# Fitting a helical minibinder to a sheet of mixed chemistry

The exposed face of a beta sheet poses an awkward problem for a binder. Greasy side chains sit beside charged and polar ones, and covering the first kind tends to strip water from the second. A partner has to match the shape of the surface while making up for the hydrogen bonds it displaces.

The target here, a thiamine-binding protein domain-containing protein from Emiliania huxleyi, presented such a set of strands, flanked by loops. The binder was an 85-residue miniprotein, and each mutant carried one swap made on the best design so far. All structures and outcomes were computed rather than measured, so every effect on binding should be read as a prediction.

Target sequence: MSLIADIQVVPSPTGTEADCFKHVNAAIAVITASGLKHSVGALGTTVEGRADAVWRVAREAFDACLKSGAEKELMYLKLYRGDHTQPASVPKRREAPPDERPPRGRPPKGKACVPSLGRAGWVAAD

Starting binder: MKEIEKVIERLKNGEVNAEEDSKAIFNFFDSLIEAGLVESFEAAVYLSEMVSDAESIRDPELKKHILDSVAKILEQYVAYAKANQ

In silico complex, binder last:
Amino acid sequence: MSLIADIQVVPSPTGTEADCFKHVNAAIAVITASGLKHSVGALGTTVEGRADAVWRVAREAFDACLKSGAEKELMYLKLYRGDHTQPASVPKRREAPPDERPPRGRPPKGKACVPSLGRAGWVAAD
Amino acid sequence: MKEIEKVIERLKNGEVNAEEDSKAIFNFFDSLIEAGLVESFEAAVYLSEMVSDAESIRDPELKKHILDSVAKILEQYVAYAKANQ
């Protein structure tokens, strides 16, 4: 039984001065460590897998954000169970745009902390 | 840029008009895409859903959290746009 979820965490703060998306990235790290098919989008992450695993990952991502240091957190969770032939946001990874996860660490001088550019974070932020 | 900065200030003051604010958000992201600074409207879609949700929220603390979060995200994109002219 396959379940698709879009998980959007909205913590306050999103991170620290030294790592402006630390808490958001803690949630994303839970999702990536789960081994589930996933795609990190602009402000949310789509996951697909067995229903029990998807529910667990969503809960653990929420908890990880707070454990990382977020004072408050809202999570939007959209769940879909349907035809397995429908495109999930994950199935075309080899042709998909780059991962849109928020950048790690302090932005370089003159760069802004933005959650997504529609491509890699700071672009060449190495 | 002037339009979205007015939206940001309204959101910080707890004021939301989902229809007008969503339009401003999409106009802003359209300009970022035309400038080659962002590649899609995906973030704009999330932000538009958030302001629409916040307009209906009765709990004042939750509503404030949503509006402040949208305002901060928009500020980050404005700062990015200004840094890249």

In the starting model, the binder's third helix lay across the target's strands. Its fourth helix ran from target Leu74 to the target loop around Val114.

## Glutamine 76 to serine

Binder Gln76, on the fourth helix, rested against Cys113 and Val114 in the target loop. With serine in its place, the mutant was about as likely to bind as the starting design, by the model.

Ser76 only grazed those residues and target Pro115, which suggests that the glutamine's contacts had contributed little. The swap was not kept.

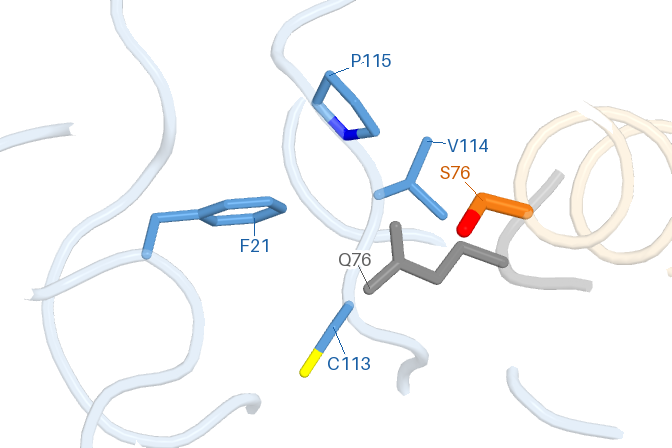
Glutamine 76 to serine, with the old side chain in gray, the new one in orange, and target Phe21, Cys113, Val114 and Pro115 in blue. Each close-up shows one of several predicted models, with close polar atoms joined by dashes; only those that persist from model to model count as bonds in the text.

## Tyrosine 46 to serine

From the third helix, binder Tyr46 hydrogen-bonded to target Asp6 and lay against Gln8, Leu43 and Gly44. Swapping it for serine gave a mutant far inferior to the starting design by the score.

Ser46 reached only Leu43. The binder shifted, and its fourth helix lost contacts with target Leu74, Ser12 and the backbone of Val10. Serine retains a hydroxyl, but probably held it too close to the helix to reach Asp6. Tyrosine stayed.

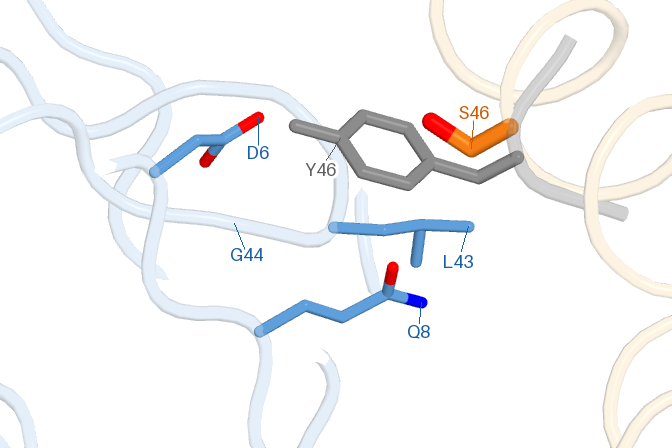
Tyrosine 46 to serine, beside target Asp6, Gln8, Leu43 and Gly44.

## Leucine 62 to aspartate

Binder Leu62, on the fourth helix, made a hydrophobic contact with target Leu74. By the model, an aspartate there left the binder far less likely to bind.

The mutant could not be placed on the target with confidence, so there were no new contacts to read. One plausible reason is the cost of pulling a carboxylate out of water to face a leucine. The swap was dropped.

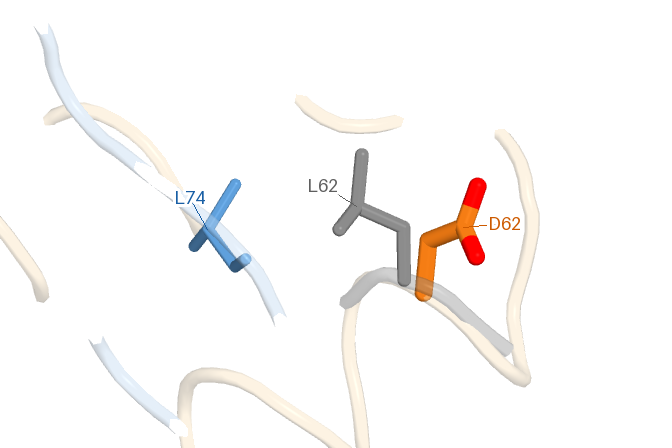
Leucine 62 to aspartate, overlaid on the earlier design's pose near target Leu74.

## Methionine 50 to tyrosine

Binder Met50, on the third helix, nestled against target Val10 and Tyr76. Replacing it with tyrosine made the design far inferior by the score.

No reliable arrangement of the complex emerged. Methionine can bend to fit between its neighbors, and a broad, rigid ring may have been unable to do so. Met50 was retained.

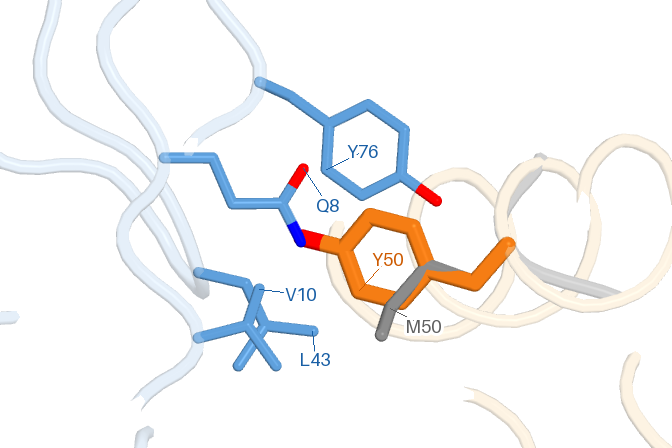
Methionine 50 to tyrosine, overlaid on the earlier design's pose with target Gln8, Val10, Leu43 and Tyr76.

## Leucine 37 to lysine

Leu37 sat in a binder loop and only brushed target Leu117. The lysine mutant came out about level with the starting design by the score.

Lys37 touched Leu117 just as lightly, while a nearby salt bridge between binder Glu39 and target Arg119 disappeared. Apparently neither the leucine nor that bridge mattered much. The starting design remained the best so far.

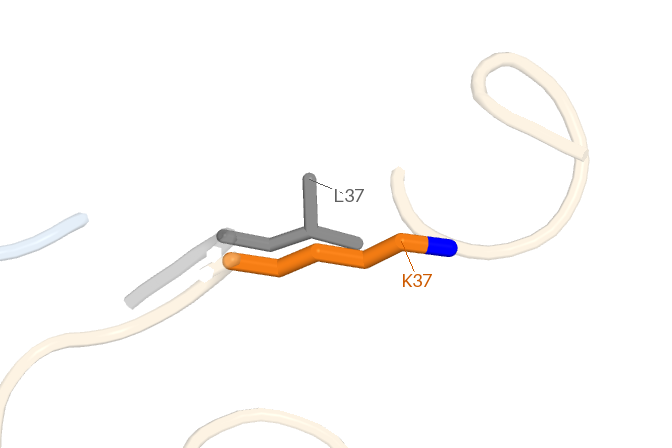
Leucine 37 to lysine, with no target residue near enough to be drawn.

## Alanine 43 to threonine

On the third helix, binder Ala43 made glancing contact with target Ala42 and Leu43. Changing it to threonine left the modeled likelihood of binding essentially unchanged.

Thr43 skimmed the same residues and target Ser116, while binder Tyr46 gained a contact with target Ala42 and a hydrogen bond to the Gly44 backbone. The added contacts brought no evident benefit, and the swap was not carried forward.

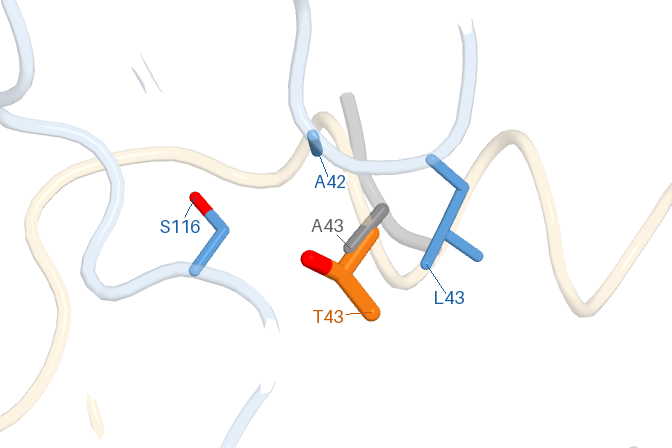
Alanine 43 to threonine, near target Ala42, Leu43 and Ser116.

## Glutamate 49 to isoleucine

Binder Glu49, also on the third helix, formed a salt bridge with target Lys78. The mutant carrying isoleucine was less likely to bind than the starting design, by the model.

Ile49 scarcely reached target Tyr76 and Lys78. The swap seems to have given up a useful charge pair without gaining hydrophobic packing in return, so glutamate stayed.

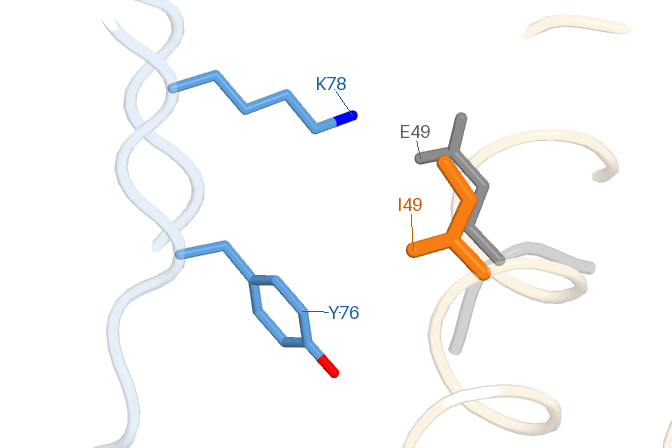
Glutamate 49 to isoleucine, opposite target Tyr76 and Lys78.

## Methionine 50 to serine

This swap put a small polar serine where binder Met50 had covered target Val10 and Tyr76. By the score, the result was far inferior to the starting design.

The model found no dependable pose. Serine was probably too short and too polar to replace methionine against those side chains, and it was discarded.

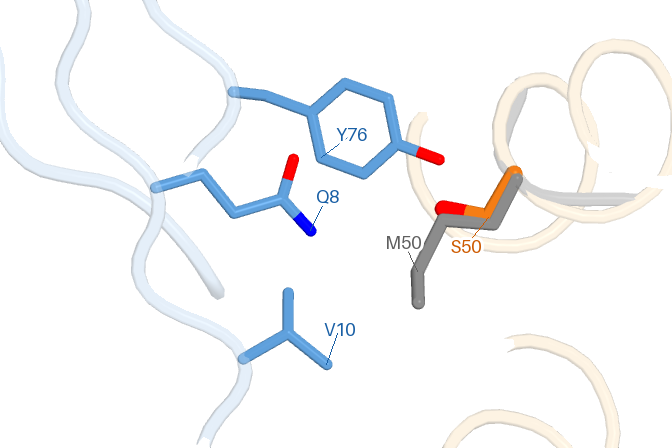
Methionine 50 to serine, overlaid on the earlier design's pose with target Gln8, Val10 and Tyr76.

## Methionine 50 to glycine

Glycine at binder position 50 removed the side chain that met target Val10 and Tyr76 altogether. The model rated this mutant far less likely to bind.

Its placement was again uncertain. Glycine can destabilize a helix, but the tyrosine and serine results point to a shared explanation: this spot probably needed a hydrophobic side chain of suitable size and flexibility. Methionine stayed.

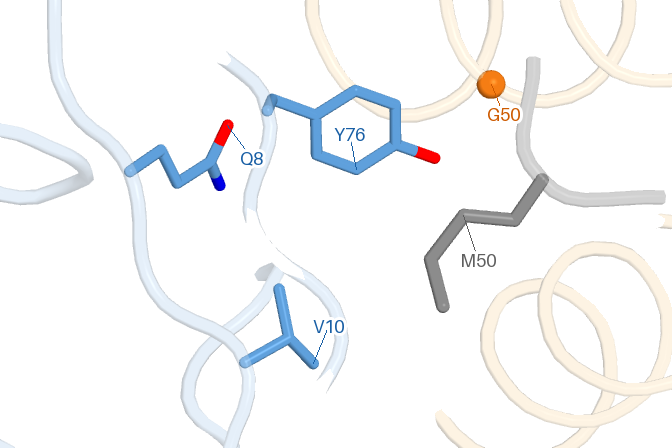
Methionine 50 to glycine, near target Gln8, Val10 and Tyr76.

## Glutamate 39 to arginine

Glu39, in a binder loop, paired with target Arg119 and shared a backbone-to-backbone hydrogen bond with target Leu117. Arginine reversed its charge. The mutant was neither clearly superior nor inferior by the score.

Arg39 formed a salt bridge with target Glu100 instead, and leaned on Gly118 while hydrogen-bonding to its backbone. With partners of either charge nearby, one set of interactions may simply have replaced another. The swap was not adopted.

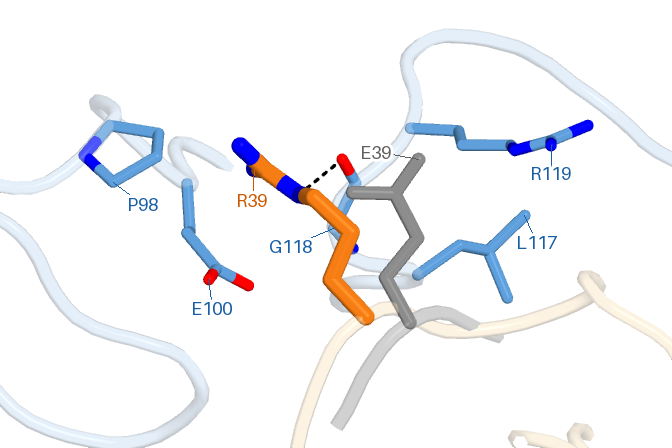
Glutamate 39 to arginine, among target Pro98, Glu100, Leu117, Gly118 and Arg119.

## Tyrosine 46 to arginine

Arginine next replaced binder Tyr46, which hydrogen-bonded to target Asp6 and touched Gln8, Leu43 and Gly44. By the model, this mutant was more likely to bind than the starting design.

Arg46 made a salt bridge with Asp6 and stayed against Leu43, and binder Ala43 settled onto that leucine too. Arginine's long aliphatic stem and charged tip suit a leucine next to an aspartate, and the gain apparently outweighed any repulsion from nearby target Lys78. This mutant became the best design so far.

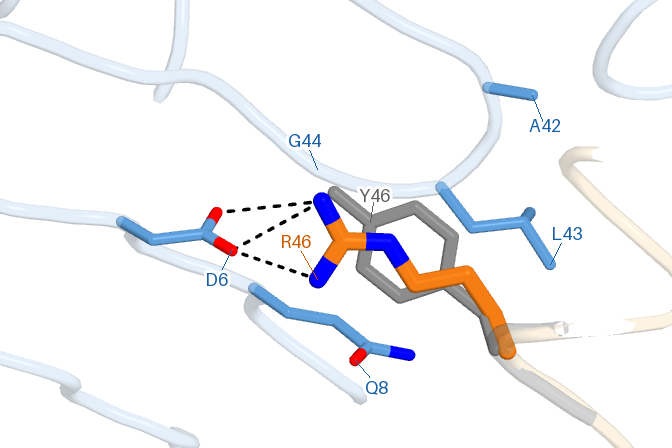
Tyrosine 46 to arginine, beside target Asp6, Gln8, Ala42, Leu43 and Gly44.

## Histidine 65 to tyrosine

In the Arg46 design, His65 on the binder's fourth helix hydrogen-bonded to the backbone of target Val10 and touched Ser12, Lys72 and Leu74. Swapping it for tyrosine produced a design superior by the score.

Tyr65 hydrogen-bonded to the backbones of Val10, Ser12 and Lys72, and its packing extended to target Glu73. Elsewhere, binder Glu39 and Tyr77 lost hydrogen bonds to the target loop's backbone. The larger ring, the new hydrogen bonds or both could explain the net gain. Tyr65 was carried forward with Arg46.

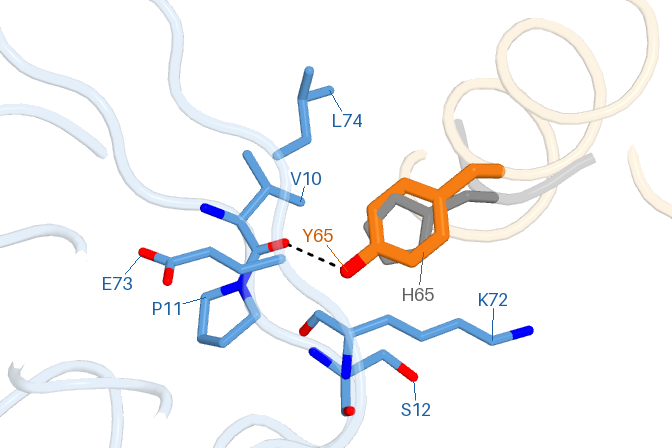
Histidine 65 to tyrosine, against target Val10, Pro11, Ser12, Lys72, Glu73 and Leu74.

## Tyrosine 65 to phenylalanine

Phenylalanine removed the hydroxyl from binder Tyr65, which had bonded to the target backbone at Val10, Ser12 and Lys72. The model found this mutant about as likely to bind as the best design so far.

Phe65 made none of those hydrogen bonds, but it kept the ring's contacts and added one with Val10, while binder Arg46 picked up target Gln8. Tyrosine's advantage over histidine therefore probably owed more to its ring than to its hydroxyl. Tyr65 remained.

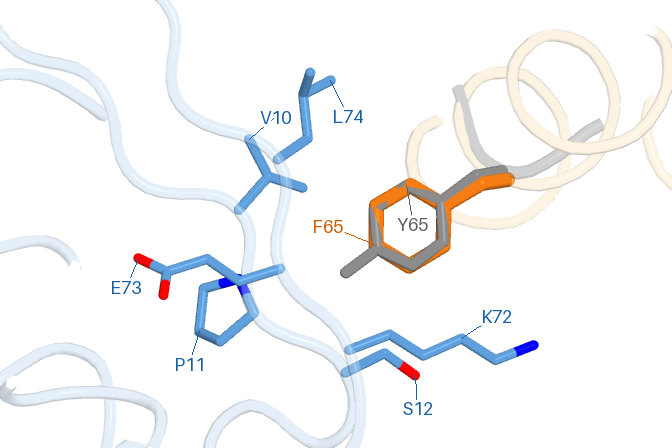
Tyrosine 65 to phenylalanine, against target Val10, Pro11, Ser12, Lys72, Glu73 and Leu74.

## Arginine 46 to glutamine

In the best design so far, binder Arg46 paired with target Asp6, hydrogen-bonded to the Ala42 backbone and lay along Leu43. With glutamine there, the design was far inferior by the score.

Gln46 touched Leu43 and bonded to its backbone but did not engage Asp6. The binder moved, losing contacts with target Val10, Lys72 and Phe21. As with serine at this position, losing Asp6 may have loosened the wider interface. Arginine was kept.

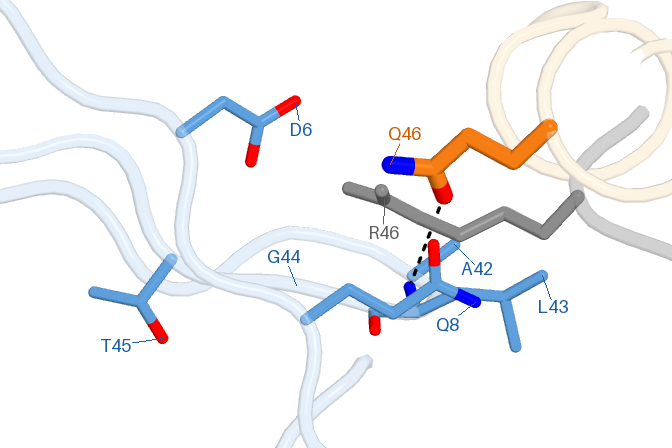
Arginine 46 to glutamine, beside target Asp6, Gln8, Ala42, Leu43, Gly44 and Thr45.

## Arginine 46 to asparagine

Asparagine, a shorter amide, then replaced the same arginine facing target Asp6, Ala42 and Leu43. Binding was far less likely than for the best design so far, according to the model.

Asn46 kept only the Leu43 contact, and the fourth helix lost contacts with target Phe21 and Val114. Across this position, reaching Asp6 seemed decisive: tyrosine and arginine did so, while serine, glutamine and asparagine did not. The swap was dropped.

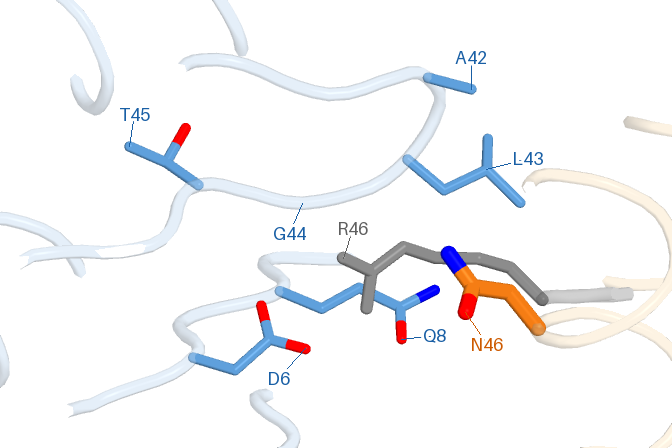
Arginine 46 to asparagine, beside target Asp6, Gln8, Ala42, Leu43, Gly44 and Thr45.

## Glutamate 39 to glutamine

By this stage, binder Glu39 only grazed target Arg119. Swapping it for neutral glutamine made no real difference by the score.

Gln39 had no lasting contact with the target. Negative, positive and neutral residues had all been tolerated here, which suggests a peripheral position. Glutamate stayed.

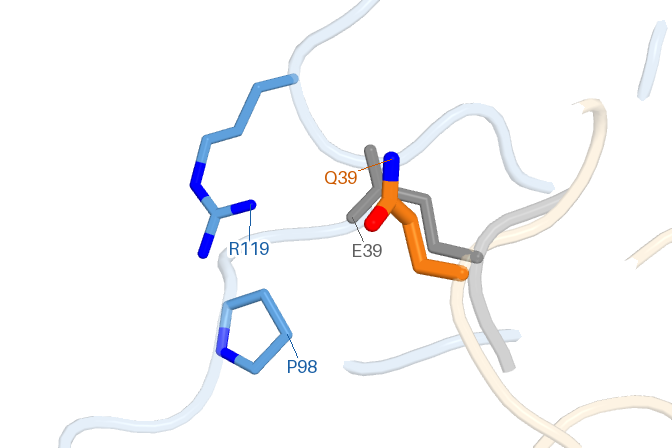
Glutamate 39 to glutamine, near target Pro98 and Arg119.

## What this target wants from a binder

The best design overall carried two swaps, tyrosine 46 to arginine and histidine 65 to tyrosine. By the model, it was far more likely to bind than the starting design, and its interface was predicted with confidence.

Final binder: MKEIEKVIERLKNGEVNAEEDSKAIFNFFDSLIEAGLVESFEAAVRLSEMVSDAESIRDPELKKYILDSVAKILEQYVAYAKANQ

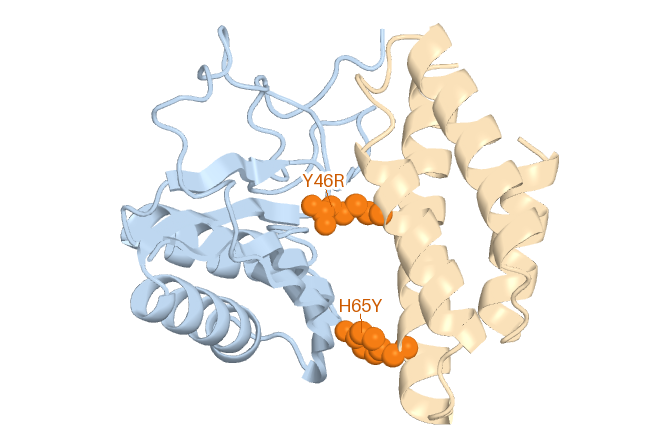
The whole final complex, with the target in pale blue, the binder in pale orange and the side chains that differ from the start as orange spheres.

The predictions favor a third helix that follows the sheet's mixed chemistry. Binder position 46 needs a long side chain that reaches target Asp6 while lying against Leu43, and arginine was the best of those tried. Position 50 favors flexible, hydrophobic methionine against target Val10 and Tyr76, and position 49 favors an acid facing target Lys78.

On the fourth helix, the predictions favor tyrosine or phenylalanine at position 65, near target Leu74, and leucine over aspartate at 62. Binder positions 37, 39, 43 and 76 tolerated the swaps tried, even when contacts came and went. The changes to avoid are shorter neutral residues at 46, a tiny residue or a bulky ring at 50, a hydrophobic replacement for the acid at 49, and a negative charge at 62.